Designing a minibinder against a fish HECT domain protein

An exposed loop is an awkward thing to bind: its backbone polar groups are well served by water, and a binder that covers them must offer something in exchange. The site here combines such a loop with helices bearing both nonpolar and charged side chains. It belongs to a HECT domain-containing protein from Champsocephalus, and the sequence shown may be just one domain.

Target: MFPRLSATACSAKTALDHIEWPLELSSDDEGEYSMTVKSQVAEYLRQFIENASPTQLRQLVTFWVGWDVPMKGMQMHVVKGDFPRSSTCFLTLRLPGHHESYLDFAAQLEQCIATNETGFGLI

Starting binder, a helical minibinder of 71 residues: NHMRKLKVKLLKKEQKMYEGILKALKRRLRILQKLVDKGDKAAKIEYDMVLPMAQRTNNRLWDIMYQISKN

Computed backbone of the complex, before any changes:
């Protein structure tokens, strides 16, 4: 029986505490999405993390950073695109801003992080 | 209800405070970036000290905005 000291690091609170939410230092990034849309996607992501099963949370963190333990500096951006994408070497998650409901957002994110983990990218 | 409205009022007051702080930190970072672009090494050191302060303030604002949205 192996104690999981890092299991508490995979909690929703721990994951949320490691996120660096979008910081705008210049107006260069304003052309993609408004702060209203970025705030809505941030709300969806927080809700997803708070409702995630332990398995889903591990899948999300692995998709985001390439490892199943949250890392400091996990960056989040809202960009044009059809699907969630990540750049694990930069600890960056890029989320689309076109979902009209949490359920649509969550279903797509669930599919993306589950497909990446299994290696079957069929759906 | 009265307690929920009071909580939101206090959160909005806090939001305004952190928005002011972040605006000042962003202004400082923009000034420092111009000096860094000209090769000012002291400005680079200060930039690297100020940037984490701006990031922490920004994260606090995102949290406040989320708390307001839940009420």
């Amino acid at each position: 029986m192996f104690p999981r000291l890092s299991a508490t690091a995979c909690s929703a609170k721990t994951a949320l505490d490691h996120i660096e939410w979008p910081l705008e230092l210049s107006s260069d990034d304003e052309g993609e999405y408004s702060m209203t849309v970025k705030s809505q996607v941030a709300e969806y992501l927080r809700q997803f993390i708070e409702n995630a099963s332990p398995t889903q949370l591990r899948q999300l963190v692995t998709f985001w950073v390439g490892w199943d333990v949250p890392m400091k500096g996990m960056q989040m951006h809202v960009v044009k695109g059809d699907f969630p994408r990540s750049s694990t070497c930069f600890l960056t998650l890029r989320l689309p801003g076109h979902h009209e409901s949490y359920l649509d957002f969550a279903a797509q994110l669930e599919q993306c992080i589950a497909t990446n983990e299994t290696g079957f990218g069929l759906i | 209800n009265h307690m929920r409205k009071l909580k939101v009022k206090l959160l909005k007051k806090e939001q305004k405070m952190y928005e002011g702080i972040l605006k000042a930190l962003k202004r400082r970072l923009r000034i420092l970036q111009k000096l860094v672009d000209k090769g000012d090494k002291a400005a680079k050191i200060e930039y690297d000290m100020v940037l984490p302060m701006a990031q922490r303030t920004n994260n606090r604002l995102w949290d406040i905005m989320y708390q307001i949205s839940k009420n």

All structures are predictions, and effects on binding are judged from computed assessments of their interfaces, not from experiments. Each design is made from, and compared with, the best so far, called the reference. Substitutions are always in the binder.

The first design makes Asn58Ile in the second helix, where asparagine hydrogen-bonds to the backbone of target Trp21 and Pro22 and rests against Leu23. Predicted binding is greatly reduced, and the binder cannot be placed reliably. Isoleucine's side chain forms no hydrogen bonds, so it probably leaves the loop backbone without a partner.

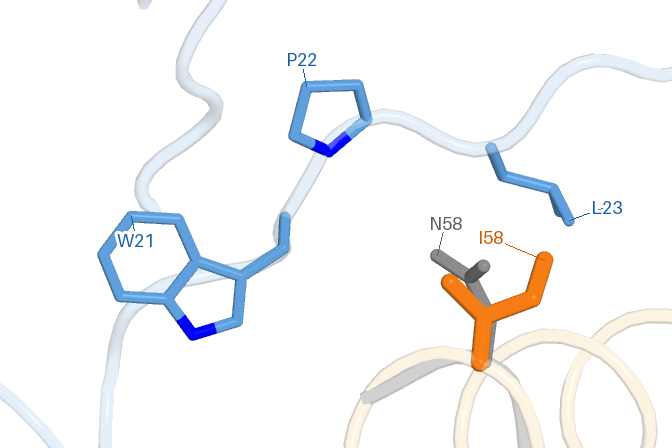
Asn58Ile overlaid on the reference pose, with the old side chain gray, the new one orange, and target Trp21, Pro22 and Leu23 blue. The close-ups each come from a single predicted structure, whose polar contacts are dashed; a bond that most other predictions lack is treated as absent in the text.

Next come Trp62Tyr and Tyr66Asp. The tryptophan lies among target Trp21, Pro22, Met35, Lys38, Ser39 and Ala42, hydrogen-bonding to the Pro22 backbone. Binder Tyr66 lies against target Glu43 and Arg46 and hydrogen-bonds to Glu50. The pair sharply reduces predicted binding, leaving no dependable arrangement. A smaller ring at 62 or a negative charge near the target's glutamates could be responsible.

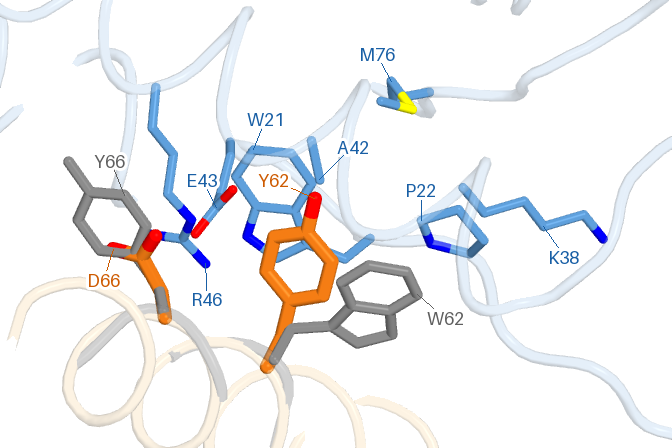
Trp62Tyr and Tyr66Asp overlaid on the reference pose, near target Trp21, Pro22, Glu43 and Arg46.

Leu29Trp and Ser69Lys replace a first-helix leucine that grazes target Leu25 and a second-helix serine that hydrogen-bonds to target Glu43. Predicted binding is reduced, and the new contacts are uncertain. Both replacements are larger, so either may be hard to accommodate.

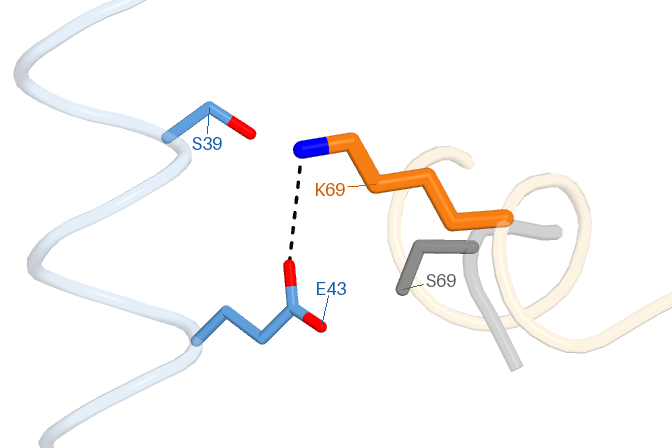
Ser69Lys beside target Ser39 and Glu43.

Leu10Glu changes a first-helix residue with no consistent target contact. Predicted binding is essentially unchanged, and the reference stays. The glutamate also finds no partner, which probably explains the tolerance.

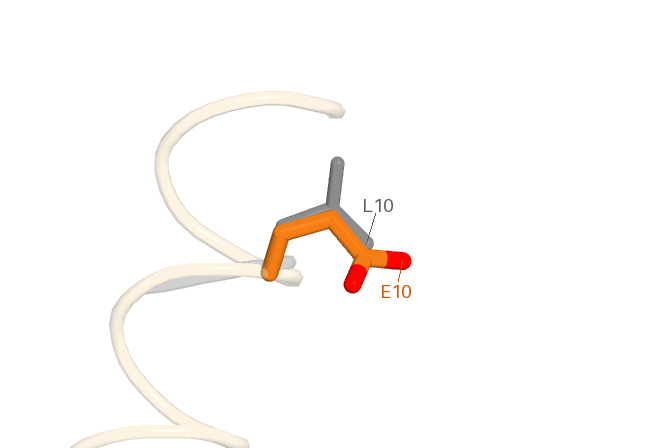
Leu10Glu, with no target residue close enough to show.

Arg60Ile removes a charge from the second helix, at a position that does not regularly meet the target. This leaves predicted binding about the same and is not kept. Isoleucine stays clear too: even on the binding helix, some side chains miss the interface.

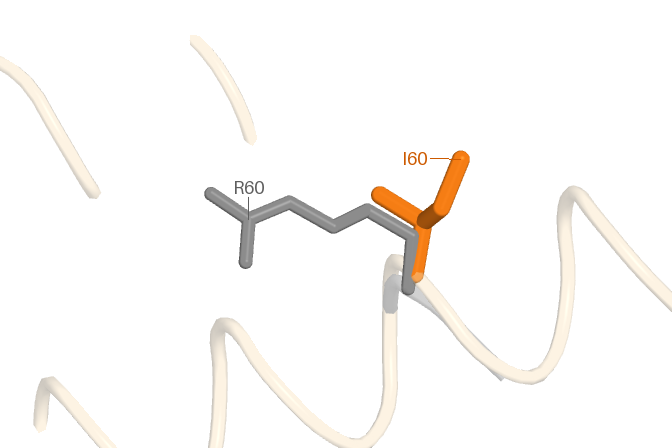
Arg60Ile, with no target residue in range.

Leu51Tyr and Met65Ser alter second-helix residues that brush the target, the leucine at Leu23 and Leu25, the methionine at Ser39. Predicted binding is roughly unchanged, so neither is retained. Tyrosine settles against target Leu23 while serine makes no lasting contact. A small gain and loss may cancel, or neither may matter much.

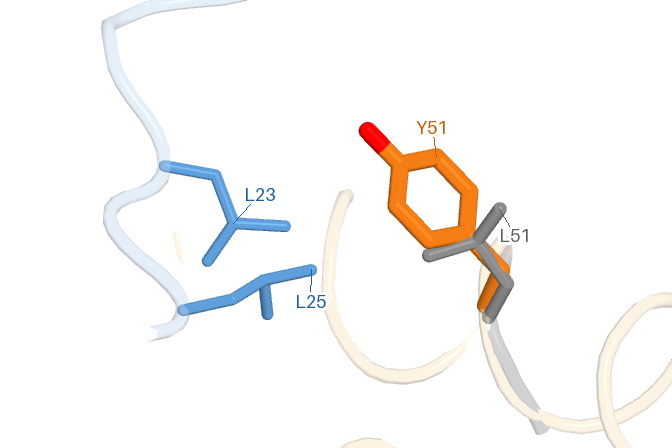
Leu51Tyr beside target Leu23 and Leu25.

Leu51Arg changes that same lightly engaged leucine, together with Gln67Glu at a second-helix position lacking steady contact. Predicted binding is greatly improved, and this design becomes the reference. The contacts do not explain why: arginine only skims target Leu23 and Leu25, and glutamate stays out of contact. Longer-range attraction between arginine and the acidic loop is possible, but neither substitution can be credited alone.

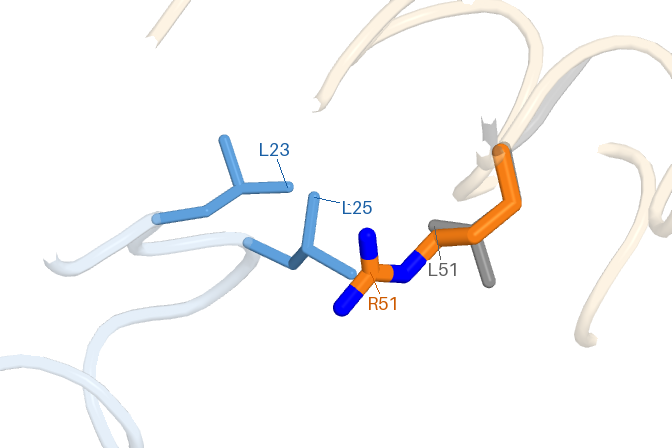
Leu51Arg beside target Leu23 and Leu25.

Trp62Glu replaces the ring lodged between the target's loop and the helix carrying Met35 and Ala42. Predicted binding is strongly reduced, with no trustworthy placement. A carboxylate is costly to bury and cannot donate a hydrogen bond to the carbonyl of target Pro22, so it probably fails at both of tryptophan's jobs.

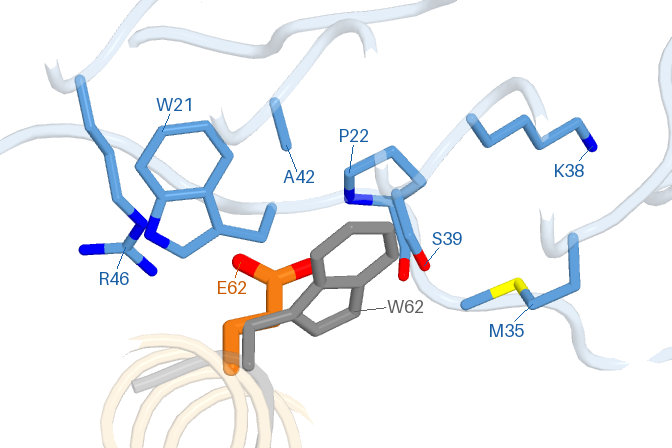
Trp62Glu overlaid on the reference pose, among target Trp21, Pro22, Met35 and Ala42.

Trp62Tyr now appears alone, changing the same ring with its bond to target Pro22. Predicted binding is improved, and Tyr62 joins Arg51 and Glu67 in the reference. Tyrosine keeps the hydrogen bond and the packing, except against target Lys38. Binder Leu29 now rests on target Leu25, and binder Met65 on target Met35 and Ser39, so the smaller ring may let the helices sit closer. This casts suspicion on Tyr66Asp in the earlier pair, although the background sequence differed.

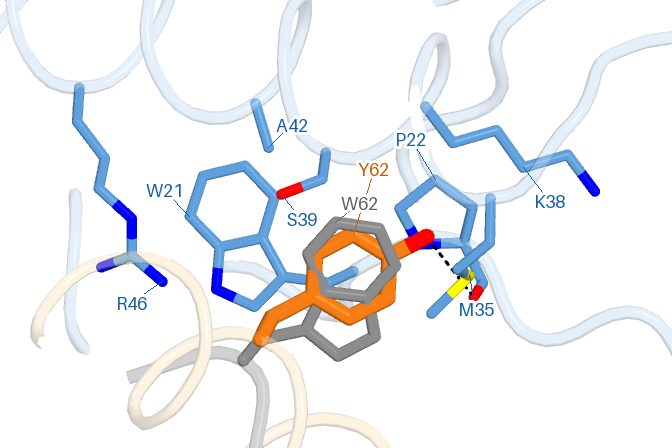
Trp62Tyr among target Trp21, Pro22, Met35, Lys38, Ser39 and Ala42.

Lys26Asn is paired with Asn58Leu. In the reference, the first-helix lysine lies against target Leu23, hydrogen-bonds to the Glu24 backbone and forms a salt bridge with Glu30, while binder Asn58 holds the backbone of target Trp21 and Pro22. Predicted binding is greatly reduced and the complex is poorly defined. Asparagine lacks lysine's reach and charge, and leucine lacks a polar group, so either could loosen the hold on the loop.

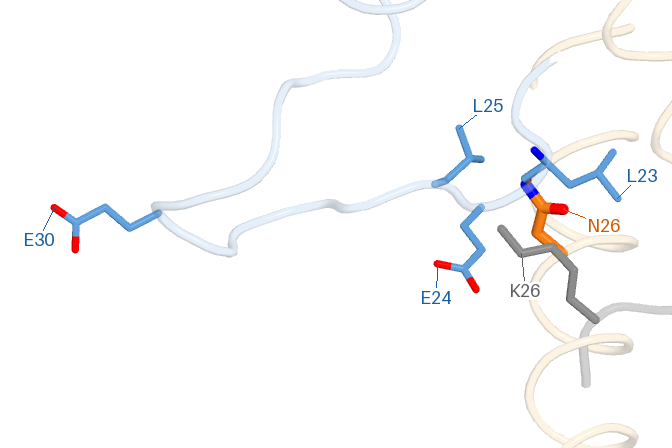
Lys26Asn near target Leu23, Glu24, Leu25 and Glu30.

Ala54Trp and Tyr62Met change a second-helix alanine that just reaches target Leu23 and the tyrosine bonded to target Pro22. Together they reduce predicted binding severely, and no reliable placement emerges. Tryptophan may crowd the loop, while methionine offers neither a ring nor a hydrogen-bond donor.

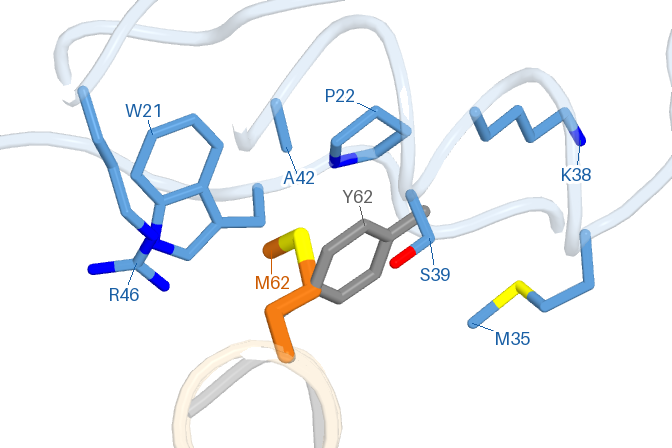
Tyr62Met overlaid on the reference pose, among target Trp21, Pro22, Met35 and Ala42.

Gln55Arg and Asn58Tyr affect neighboring turns of the second helix. The glutamine lies against target Glu20 and Leu23 and bonds to the Trp21 backbone, which the asparagine binds along with that of Pro22. Predicted binding is much reduced, and the binder's position is uncertain. Both new side chains can form hydrogen bonds, which suggests that size and geometry matter as well as polarity.

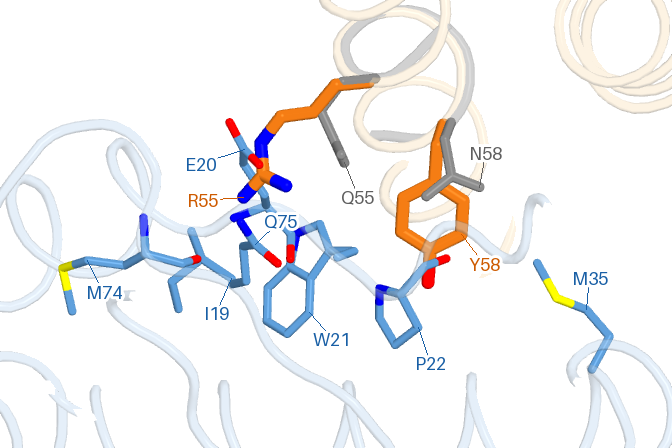
Gln55Arg and Asn58Tyr overlaid on the reference pose, near target Ile19, Glu20, Trp21 and Pro22.

Tyr62Phe removes the hydroxyl that bonds to target Pro22, and Asp63Thr replaces the salt-bridge partner of target Arg46. The result is a large reduction in predicted binding. Phenylalanine keeps the ring's packing without the hydrogen bond, and threonine hydrogen-bonds to Arg46 without pairing charges. Binder Met65 loses its packing against target Met35 and Ser39, though binder Tyr66 gains some against target Glu50. Either lost polar interaction could account for the drop.

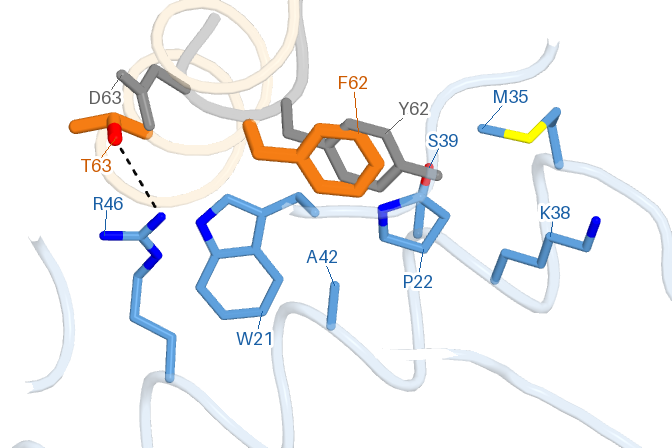
Tyr62Phe and Asp63Thr with target Trp21, Pro22, Met35 and Arg46.

Gln55Trp and Tyr62Met replace side chains that bond to the target backbone at Trp21 and Pro22, respectively. Predicted binding is heavily reduced, and the model is too uncertain to give contacts. Bulk at 55 and the missing ring and donor at 62 are both plausible causes.

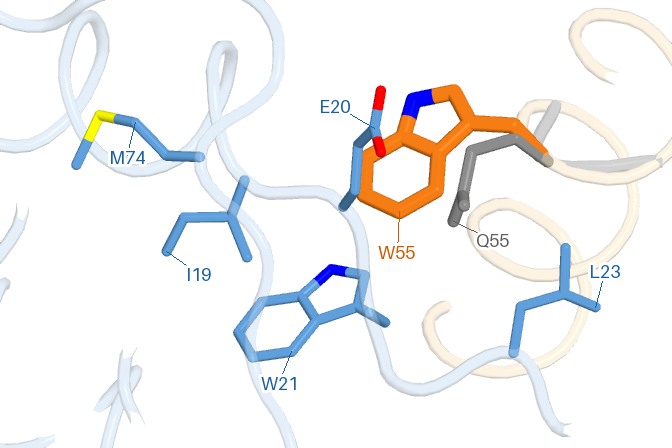
Gln55Trp overlaid on the reference pose, near target Ile19, Glu20, Trp21 and Leu23.

Gln55Asn and Tyr62Phe change the same partners of target Trp21 and Pro22. Here predicted binding is reduced. Asparagine still meets target Glu20 but loses Leu23 and the Trp21 bond, probably because it is shorter. Phenylalanine fills its site and reaches target Lys38, but makes no bond to Pro22. Ring packing apparently cannot make up for these combined losses.

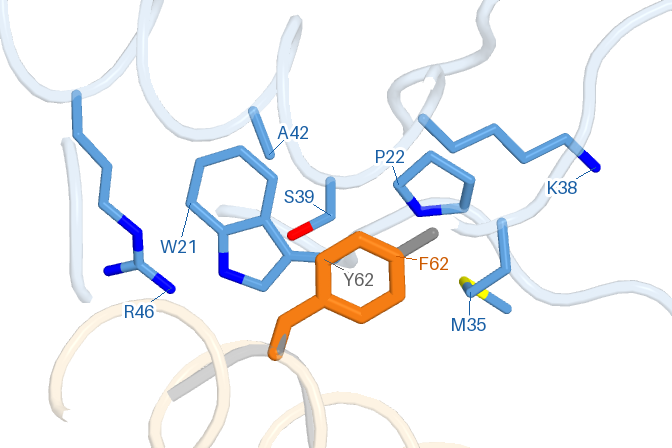
Tyr62Phe among target Trp21, Pro22, Met35, Lys38 and Ala42.

Arg30Leu and Ala54Met replace a first-helix arginine salt-bridged to target Glu30 and the alanine at the edge of target Leu23. This combination reduces predicted binding. Methionine nestles against target Leu23 and Leu25, but the new leucine only grazes Leu25, the salt bridge is gone, and binder Lys26 loses its bond to the target Glu24 backbone. The added nonpolar contact seems not to repay the polar losses.

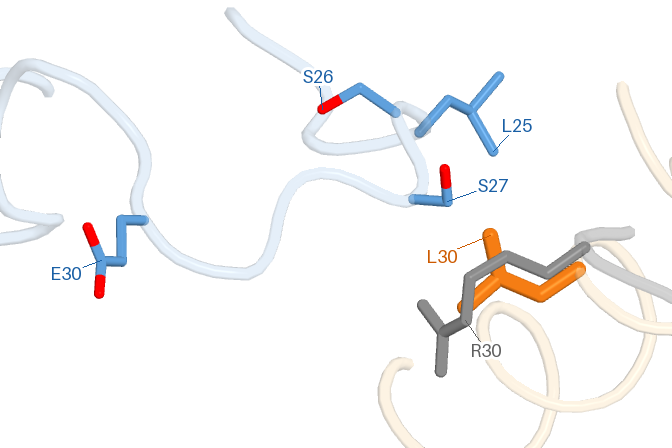
Arg30Leu near target Leu25, Ser26, Ser27 and Glu30.

The best design overall carries Leu51Arg, Trp62Tyr and Gln67Glu. Its predicted binding is greatly improved over the start, and its interface is modelled with confidence.

Final binder: NHMRKLKVKLLKKEQKMYEGILKALKRRLRILQKLVDKGDKAAKIEYDMVRPMAQRTNNRLYDIMYEISKN

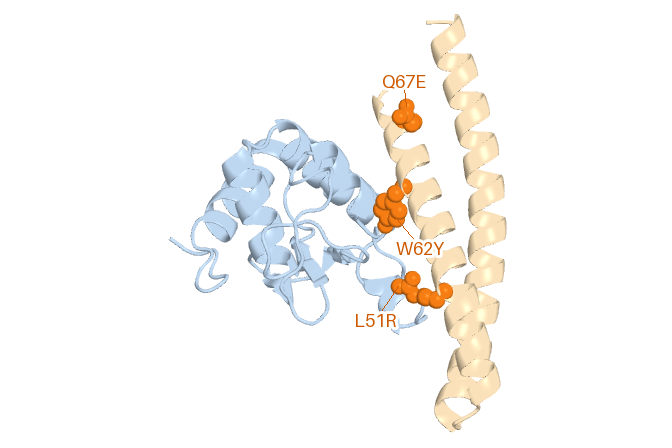
The final complex, with the target pale blue, the binder pale orange, and Leu51Arg, Trp62Tyr and Gln67Glu as orange spheres.

The predictions favor a binder that satisfies the target loop's backbone. The amides of binder Gln55, Asn58 and Asn59 do this along target Ile19, Trp21 and Pro22, and binder Lys26 does so at target Glu24. Of these, only position 58 is tested alone, and 59 is never varied. Position 62 does best with an aromatic ring that also donates a hydrogen bond, with tyrosine ahead of tryptophan.

Around this core, the favored design matches charges, setting binder Lys26 and Arg30 against target Glu30 and binder Asp63 against target Arg46. Binder Leu29 and Arg51 cover target Leu25 in the final model, while binder Met65, Tyr66 and Ser69 line the target helix. Arg51 and Glu67 are best kept as a pair, and positions 10 and 60 appear tolerant. The predictions argue against a nonpolar side chain at 58 or an acid at 62 and, less directly, against an acid at 66, bulky replacements at 54, 55 and 58, and trading polar contacts for extra packing.